Researcher: How can a binder satisfy an exposed strand edge, cover nearby hydrophobic side chains and accommodate the acidic groups around them? That is the problem at this site on a DUF4286 family protein from Bacillaceae.

The target sequence is: MNIDLAVITEEMPDFQHHEEARQWFKDKFKNDFLIRSSDTIDGRKIFFYHIIKNPQVYQKYMESFAKPVNHEITNMETFESYTTVEISEDGDVSIYL

The starting minibinder, 84 residues long, is: DELREPFYFEGEKYTVYIRIEDGKVIVRIKDENGKLVITITVNKKGNVTADFYDPDEARMHQLVMRVLDRFKQEIRELLDRLRQ

Predicted structure:
């Protein structure tokens, strides 16, 4: 999948809360848009999503995530197989290609 | 020289340090008290290893994955410099 940040930024509306943003990304990216985790940062809840770019390489990322072993993590290539979308509880979006 | 950034993870504040050392990209993570908790090494081929100095290894692994995810662009730029 080819991710074009300029297109996303141009098309993306202002969201008032997380669910609005989640639904918009889910509608646009379908099964390539996956929830990974959440965290509370400076008192705000942030939800972390991935948009898969390279499914075969992303499986290697998932294997490293699911079976943590110190010393031997993975190759940086696996982190390049997806884009990260951070969505706050207030609907603020940050994208890391 | 050296990238230095705050990083919040599961209710804790860390500081992430990224630089080139001995032909590798080295990422060091210190807790809020300045104690080194993780060293990540990325070699010229992009292979990632990590040493944990905190006994909660599962949490440390998750922190490594979050830090690498956040700073992957900066790390790639440094790796490109090493490969020249």
């Amino acid at each position: 999948m080819n991710i074009d940040l300029a297109v996303i930024t141009e098309e993306m509306p202002d969201f008032q809360h997380h669910e609005e943003a989640r639904q918009w990304f889910k509608d646009k990216f379908k099964n390539d848009f996956l929830i990974r985790s959440s965290d509370t940062i400076d008192g705000r809840k942030i939800f972390f999503y991935h948009i898969i770019k390279n499914p075969q390489v992303y499986q290697k990322y998932m294997e490293s995530f699911a079976k943590p072993v110190n010393h031997e993590i993975t190759n940086m290539e696996t982190f390049e197989s997806y884009t990260t979308v951070e969505i706050s509880e207030d609907g603020d979006v940050s994208i890391y290609l | 020289d050296e990238l230095r950034e705050p990083f919040y993870f599961e209710g804790e504040k860390y500081t992430v340090y990224i630089r080139i050392e001995d032909g590798k990209v080295i990422v060091r993570i210190k807790d809020e008290n300045g104690k080194l908790v993780i060293t990540i090494t990325v070699n010229k081929k992009g292979n990632v290893t990590a040493d944990f100095y905190d006994p909660d290894e599962a949490r440390m692994h998750q922190l490594v994955m979050r830090v690498l995810d956040r700073f992957k662009q900066e790390i790639r730029e440094l790796l490109d410099r090493l490969r020249q």

Modeller: The design pairs its fifth strand with that edge and lays a helix across the neighbouring surface. All structures and outcomes here are computed predictions, untested by experiment.

Researcher: Is this binder improved by the replacement T49L?

Modeller: It appears not; predicted binding is about the same. On the pairing strand, binder Thr49 touches target His71. Leucine also reaches target Glu72, but binder Gln62 loses contact with target Phe65. The start remains the running best.

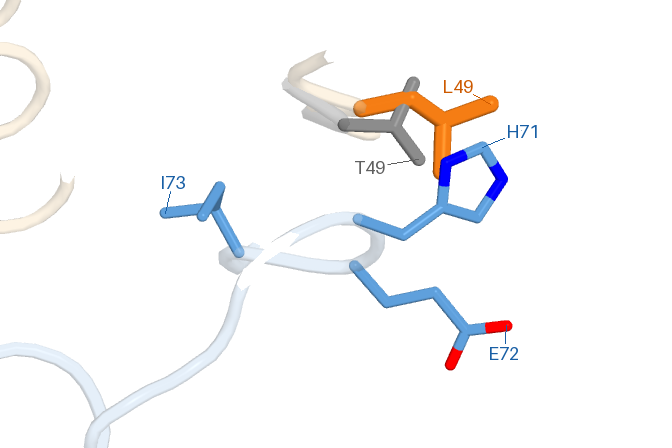
T49L beside target His71, Glu72 and Ile73, with the old side chain gray, the new one orange and target residues blue. Dashes in these pictures mark polar contacts in a single prediction; a bond that most other predictions lack is treated as absent in the text.

Researcher: What happens to binding in the Y8F variant?

Modeller: It likely stays put, so Tyr8 remains in the binder's first strand. Either ring rests against target Ile41, and phenylalanine adds target Asp42, while some contacts lapse elsewhere. The hydroxyl seems dispensable.

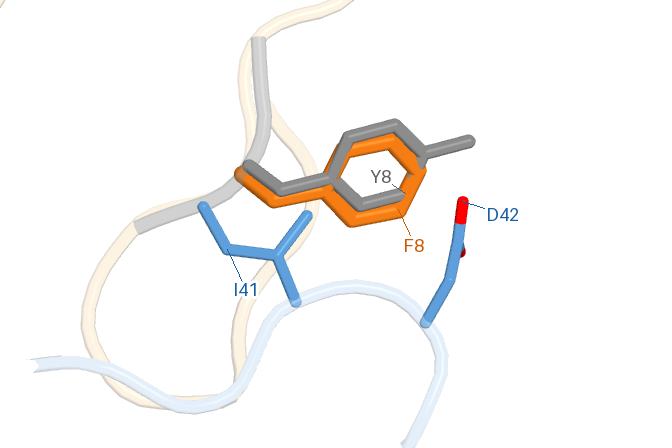
Y8F beside target Ile41 and Asp42.

Researcher: Would the E10D variant bind the target less well than the running best?

Modeller: No, about as well in the prediction, and Glu10 stays. This binder loop residue hydrogen-bonds to target Asp39 through its backbone, which the shorter aspartate can also do.

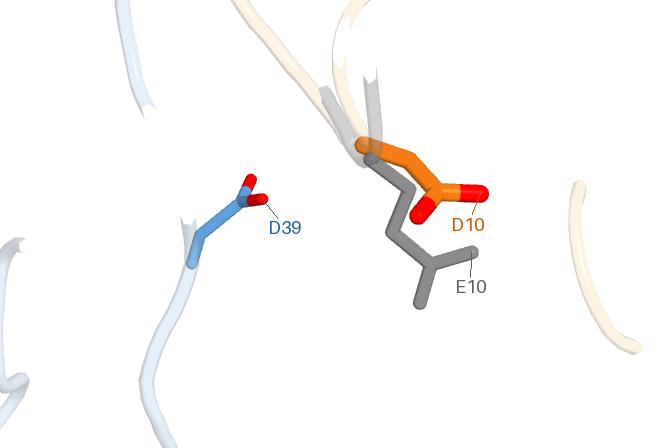
E10D beside target Asp39.

Researcher: Relative to the running best, is the R66I variant a tighter or a looser binder?

Modeller: Looser, as modelled. Arg66 on the binder helix forms a salt bridge with target Asp39 and lies against target Phe48. Isoleucine lacks that charge and reach, a plausible cause, but the variant cannot be placed reliably enough to describe its contacts.

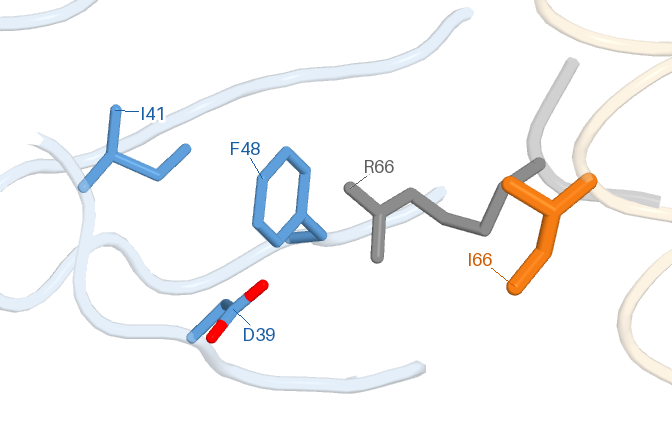
R66I with target Asp39, Ile41 and Phe48.

Researcher: Where does the V48T variant stand relative to the running best?

Modeller: Level in predicted binding, so valine stays. Binder Val48 pairs its backbone with target Ile73 and Thr74, and nestles against them and Met76. Threonine keeps the pairing and the Ile73 packing, and hydrogen-bonds to the target Thr74 backbone, perhaps offsetting the lost hydrophobic contact.

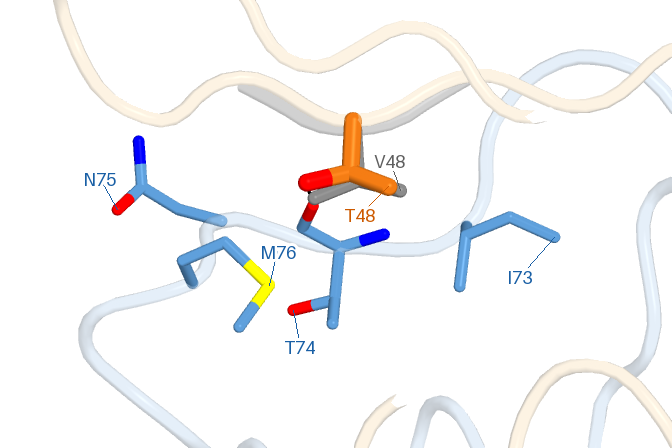
V48T beside target Ile73, Thr74, Asn75 and Met76.

Researcher: Does F52Y leave the target bound more firmly?

Modeller: Yes, more firmly by prediction, making this the running best. Binder Phe52, on the pairing strand, contacts target Asn70, whereas tyrosine only grazes target Val69, Asn70 and Ile73. Some packing elsewhere disappears too, so the contacts do not explain the gain.

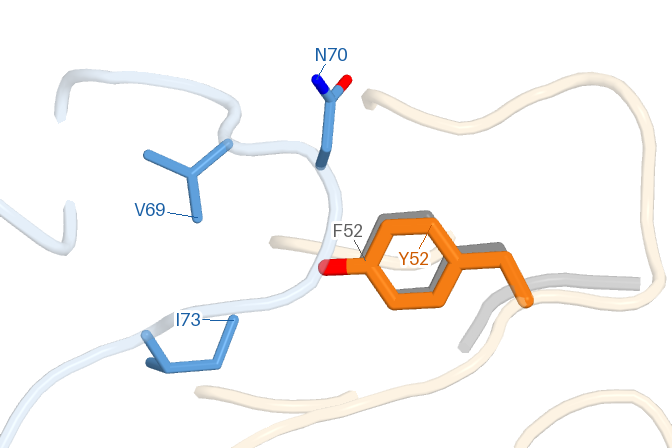
F52Y near target Val69, Asn70 and Ile73.

Researcher: Is this binder, now carrying Tyr52, improved by F9L?

Modeller: It appears not; computed binding worsens. Both residues, in the binder's first strand, merely brush target Asp39. Elsewhere, binder Val48 gains target Asn75 and binder Gln62 loses target Phe65. The ring might support the binder's own fold, but the contacts leave the cause unclear.

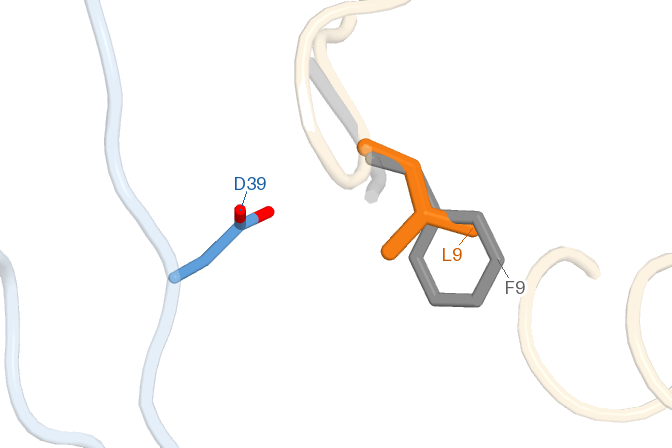
F9L near target Asp39.

Researcher: What happens to binding in the R70Y variant?

Modeller: It likely goes down. Arg70 on the binder helix lies against target Tyr96, while tyrosine makes only glancing contact with it and target Glu86. A flexible, positive side chain may better suit this aromatic and acidic patch.

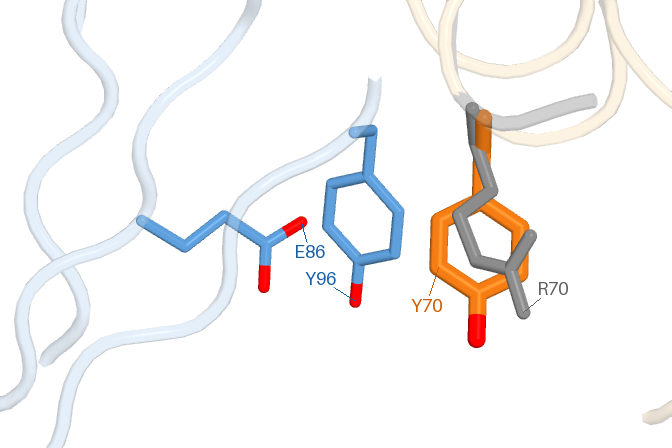
R70Y near target Glu86 and Tyr96.

Researcher: Would the R70E variant bind less well than the running best?

Modeller: Yes, it is expected to bind less well. Glutamate gives up the target Tyr96 contact and puts negative charge near target Glu86. Repulsion may contribute, though losing arginine's packing and positive charge is common to both replacements.

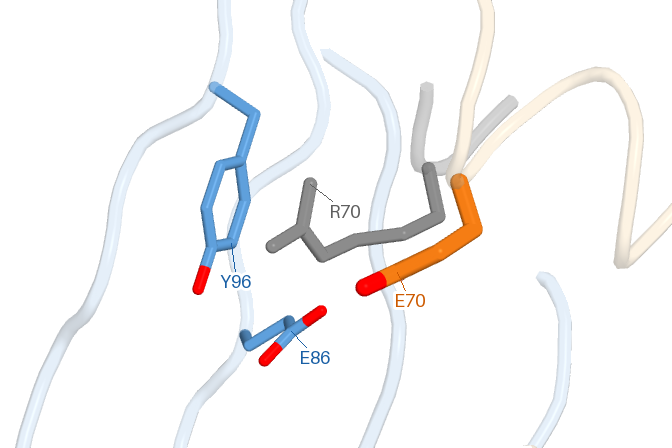
R70E near target Glu86 and Tyr96.

Researcher: Is the Q62Y variant a tighter or a looser binder?

Modeller: Neither; predicted affinity roughly matches the running best, which keeps Gln62. Either side chain meets target Phe65 from the helix. Binder His61 gains a hydrogen bond to that residue's backbone, without evident benefit.

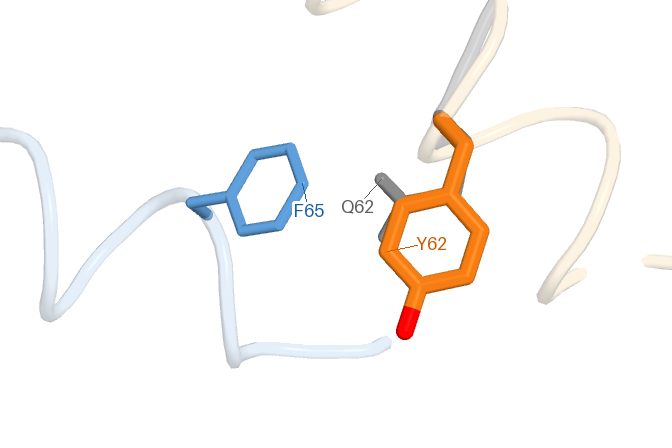
Q62Y beside target Phe65.

Researcher: Where does the K72W variant stand?

Modeller: Far behind the running best in predicted binding. Lys72 on the binder helix hydrogen-bonds to the backbones of target Phe79 and Tyr82. Tryptophan touches target Met76, Phe79 and Glu80 but loses those bonds, and binder Val48 loses target Met76. Extra bulk apparently cannot substitute for an ammonium group engaging backbone carbonyls.

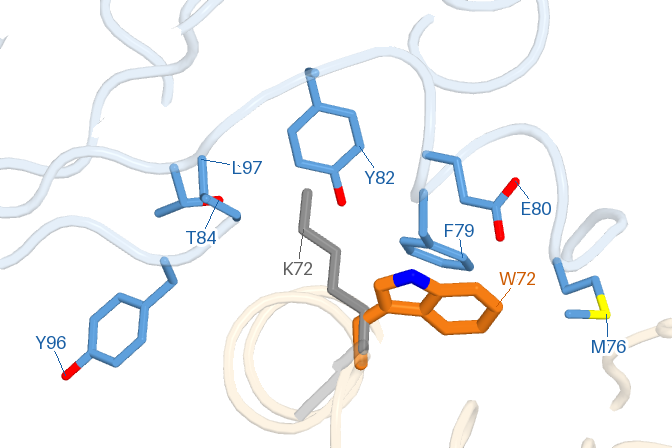
K72W with target residues including Met76, Phe79, Glu80 and Tyr82.

Researcher: Does M65F leave the target bound more firmly than the running best does?

Modeller: Yes, more firmly as computed, and it is carried forward with F52Y. Met65 on the binder helix sits among target Tyr61, Phe65 and Phe79. Phenylalanine keeps those neighbours and adds target Ser64 and Ile73, suggesting that its broad ring fills this aromatic pocket better.

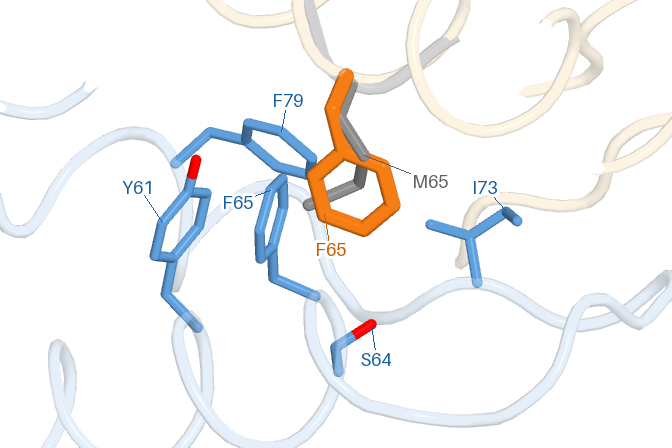
M65F among target Tyr61, Ser64, Phe65, Ile73 and Phe79.

Researcher: Is this binder improved by G46I?

Modeller: It appears not; predicted binding worsens. On the pairing strand, isoleucine keeps glycine's backbone bond to target Met76 and touches target Glu77. However, binder positions 45, 46 and 47 all lose hydrogen bonds to target Asn75. A branched side chain probably disturbs the local geometry.

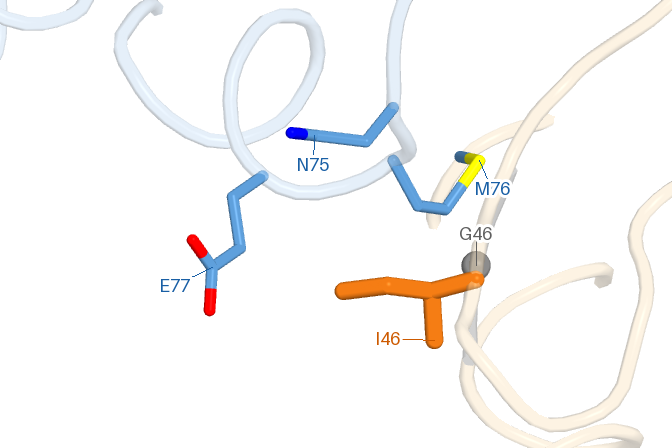
G46I beside target Asn75, Met76 and Glu77.

Researcher: What happens to binding in the A50Y variant?

Modeller: It likely goes down. Binder Ala50 pairs its backbone with target His71 and touches target Ile73. Tyrosine retains these interactions and also leans on target His71, so the contacts offer no clear explanation.

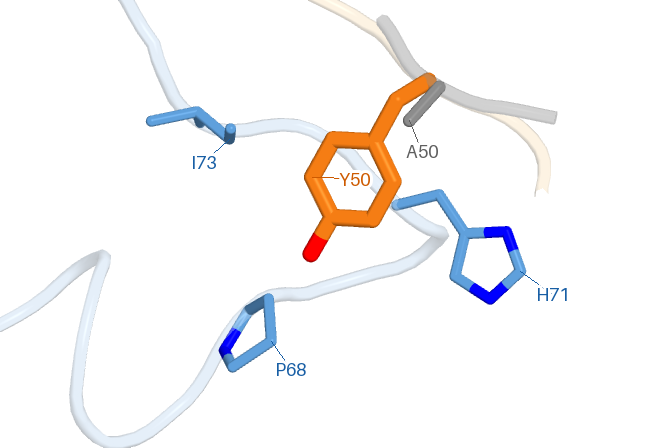
A50Y near target Pro68, His71 and Ile73.

Researcher: Would the E57K variant bind less well?

Modeller: No, about as well in the model, and Glu57 stays on the binder helix. Glutamate hardly reaches target Val69, while lysine rests against it. Tolerance of this reversal suggests that the sign of the charge matters little here.

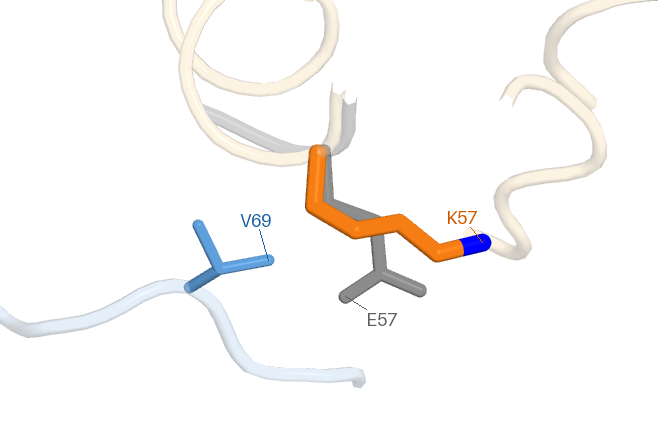
E57K beside target Val69.

Researcher: Relative to the running best, is the A50T variant tighter or looser?

Modeller: Looser, by prediction. Threonine keeps alanine's contacts and adds a hydrogen bond to the target His71 backbone, but binder Asp51 loses its bond to that histidine. Since tyrosine also fares worse, this strand position may prefer a small side chain.

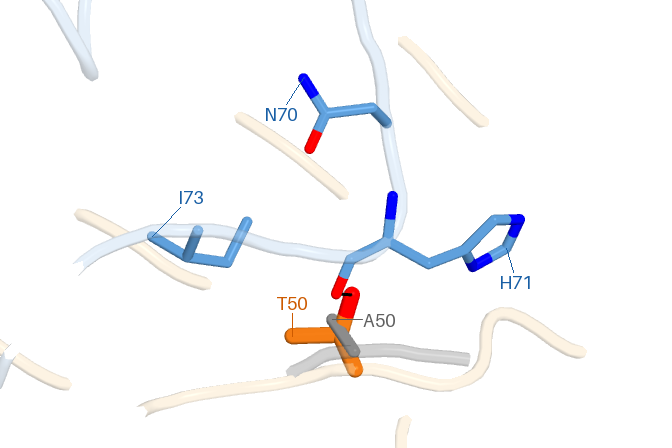
A50T near target Asn70, His71 and Ile73.

Researcher: Where does the L68M variant stand relative to the running best?

Modeller: Ahead in predicted binding, so it is kept. Leu68 on the binder helix touches target Phe79, while methionine spans that ring and target Met76, probably helped by its longer, flexible chain. Binder Val48 also gains target Phe79, binder Asp69 switches a hydrogen bond from target Thr84 to His50, and binder Gln62 loses target Phe65.

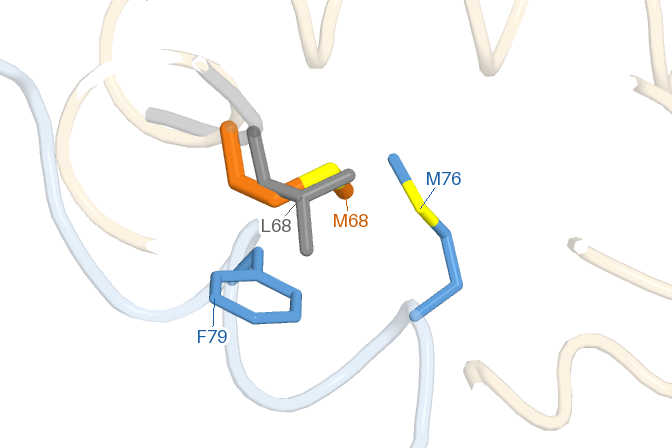
L68M beside target Met76 and Phe79.

Researcher: Which variant ranks highest overall?

Modeller: The one combining F52Y, M65F and L68M. Its predicted binding is far better than the start's, and its interface is modelled with confidence. In this complex, binder Tyr52 contacts target Val69 and hydrogen-bonds to the target Asn70 backbone, a possible reason for its benefit.

Its sequence is: DELREPFYFEGEKYTVYIRIEDGKVIVRIKDENGKLVITITVNKKGNVTADYYDPDEARMHQLVFRVMDRFKQEIRELLDRLRQ

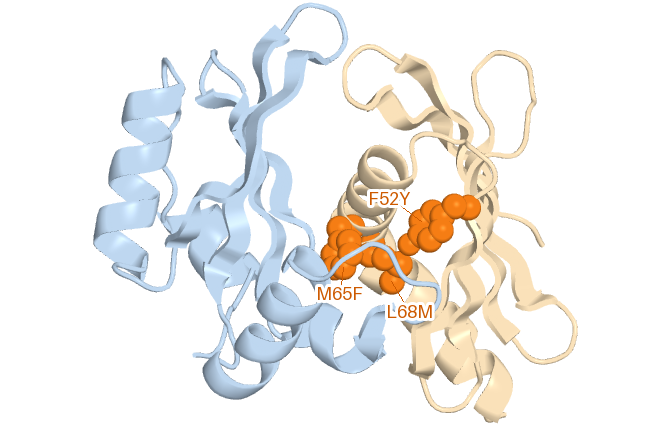
The final complex, with the target pale blue, the binder pale orange and side chains that differ from the start as orange spheres.

Researcher: What does this target want from a binder?

Modeller: The predictions favor a strand paired along target His71 to Met76, with small residues at binder positions 46 and 50 and tyrosine at 52. On the binder helix, they favor phenylalanine at 65 for the aromatic pocket and methionine at 68 against target Met76 and Phe79. Around that core, they favor long, positive side chains: binder Arg66 for target Asp39, binder Arg70 for target Tyr96, and binder Lys72 for the backbone of target Phe79 and Tyr82.

Binder positions 8, 10, 48, 49, 57 and 62 tolerate the replacements tried. The predictions argue against enlarging binder Gly46 or Ala50, exchanging Phe9 for leucine, or giving up those positive residues, above all Lys72 for tryptophan.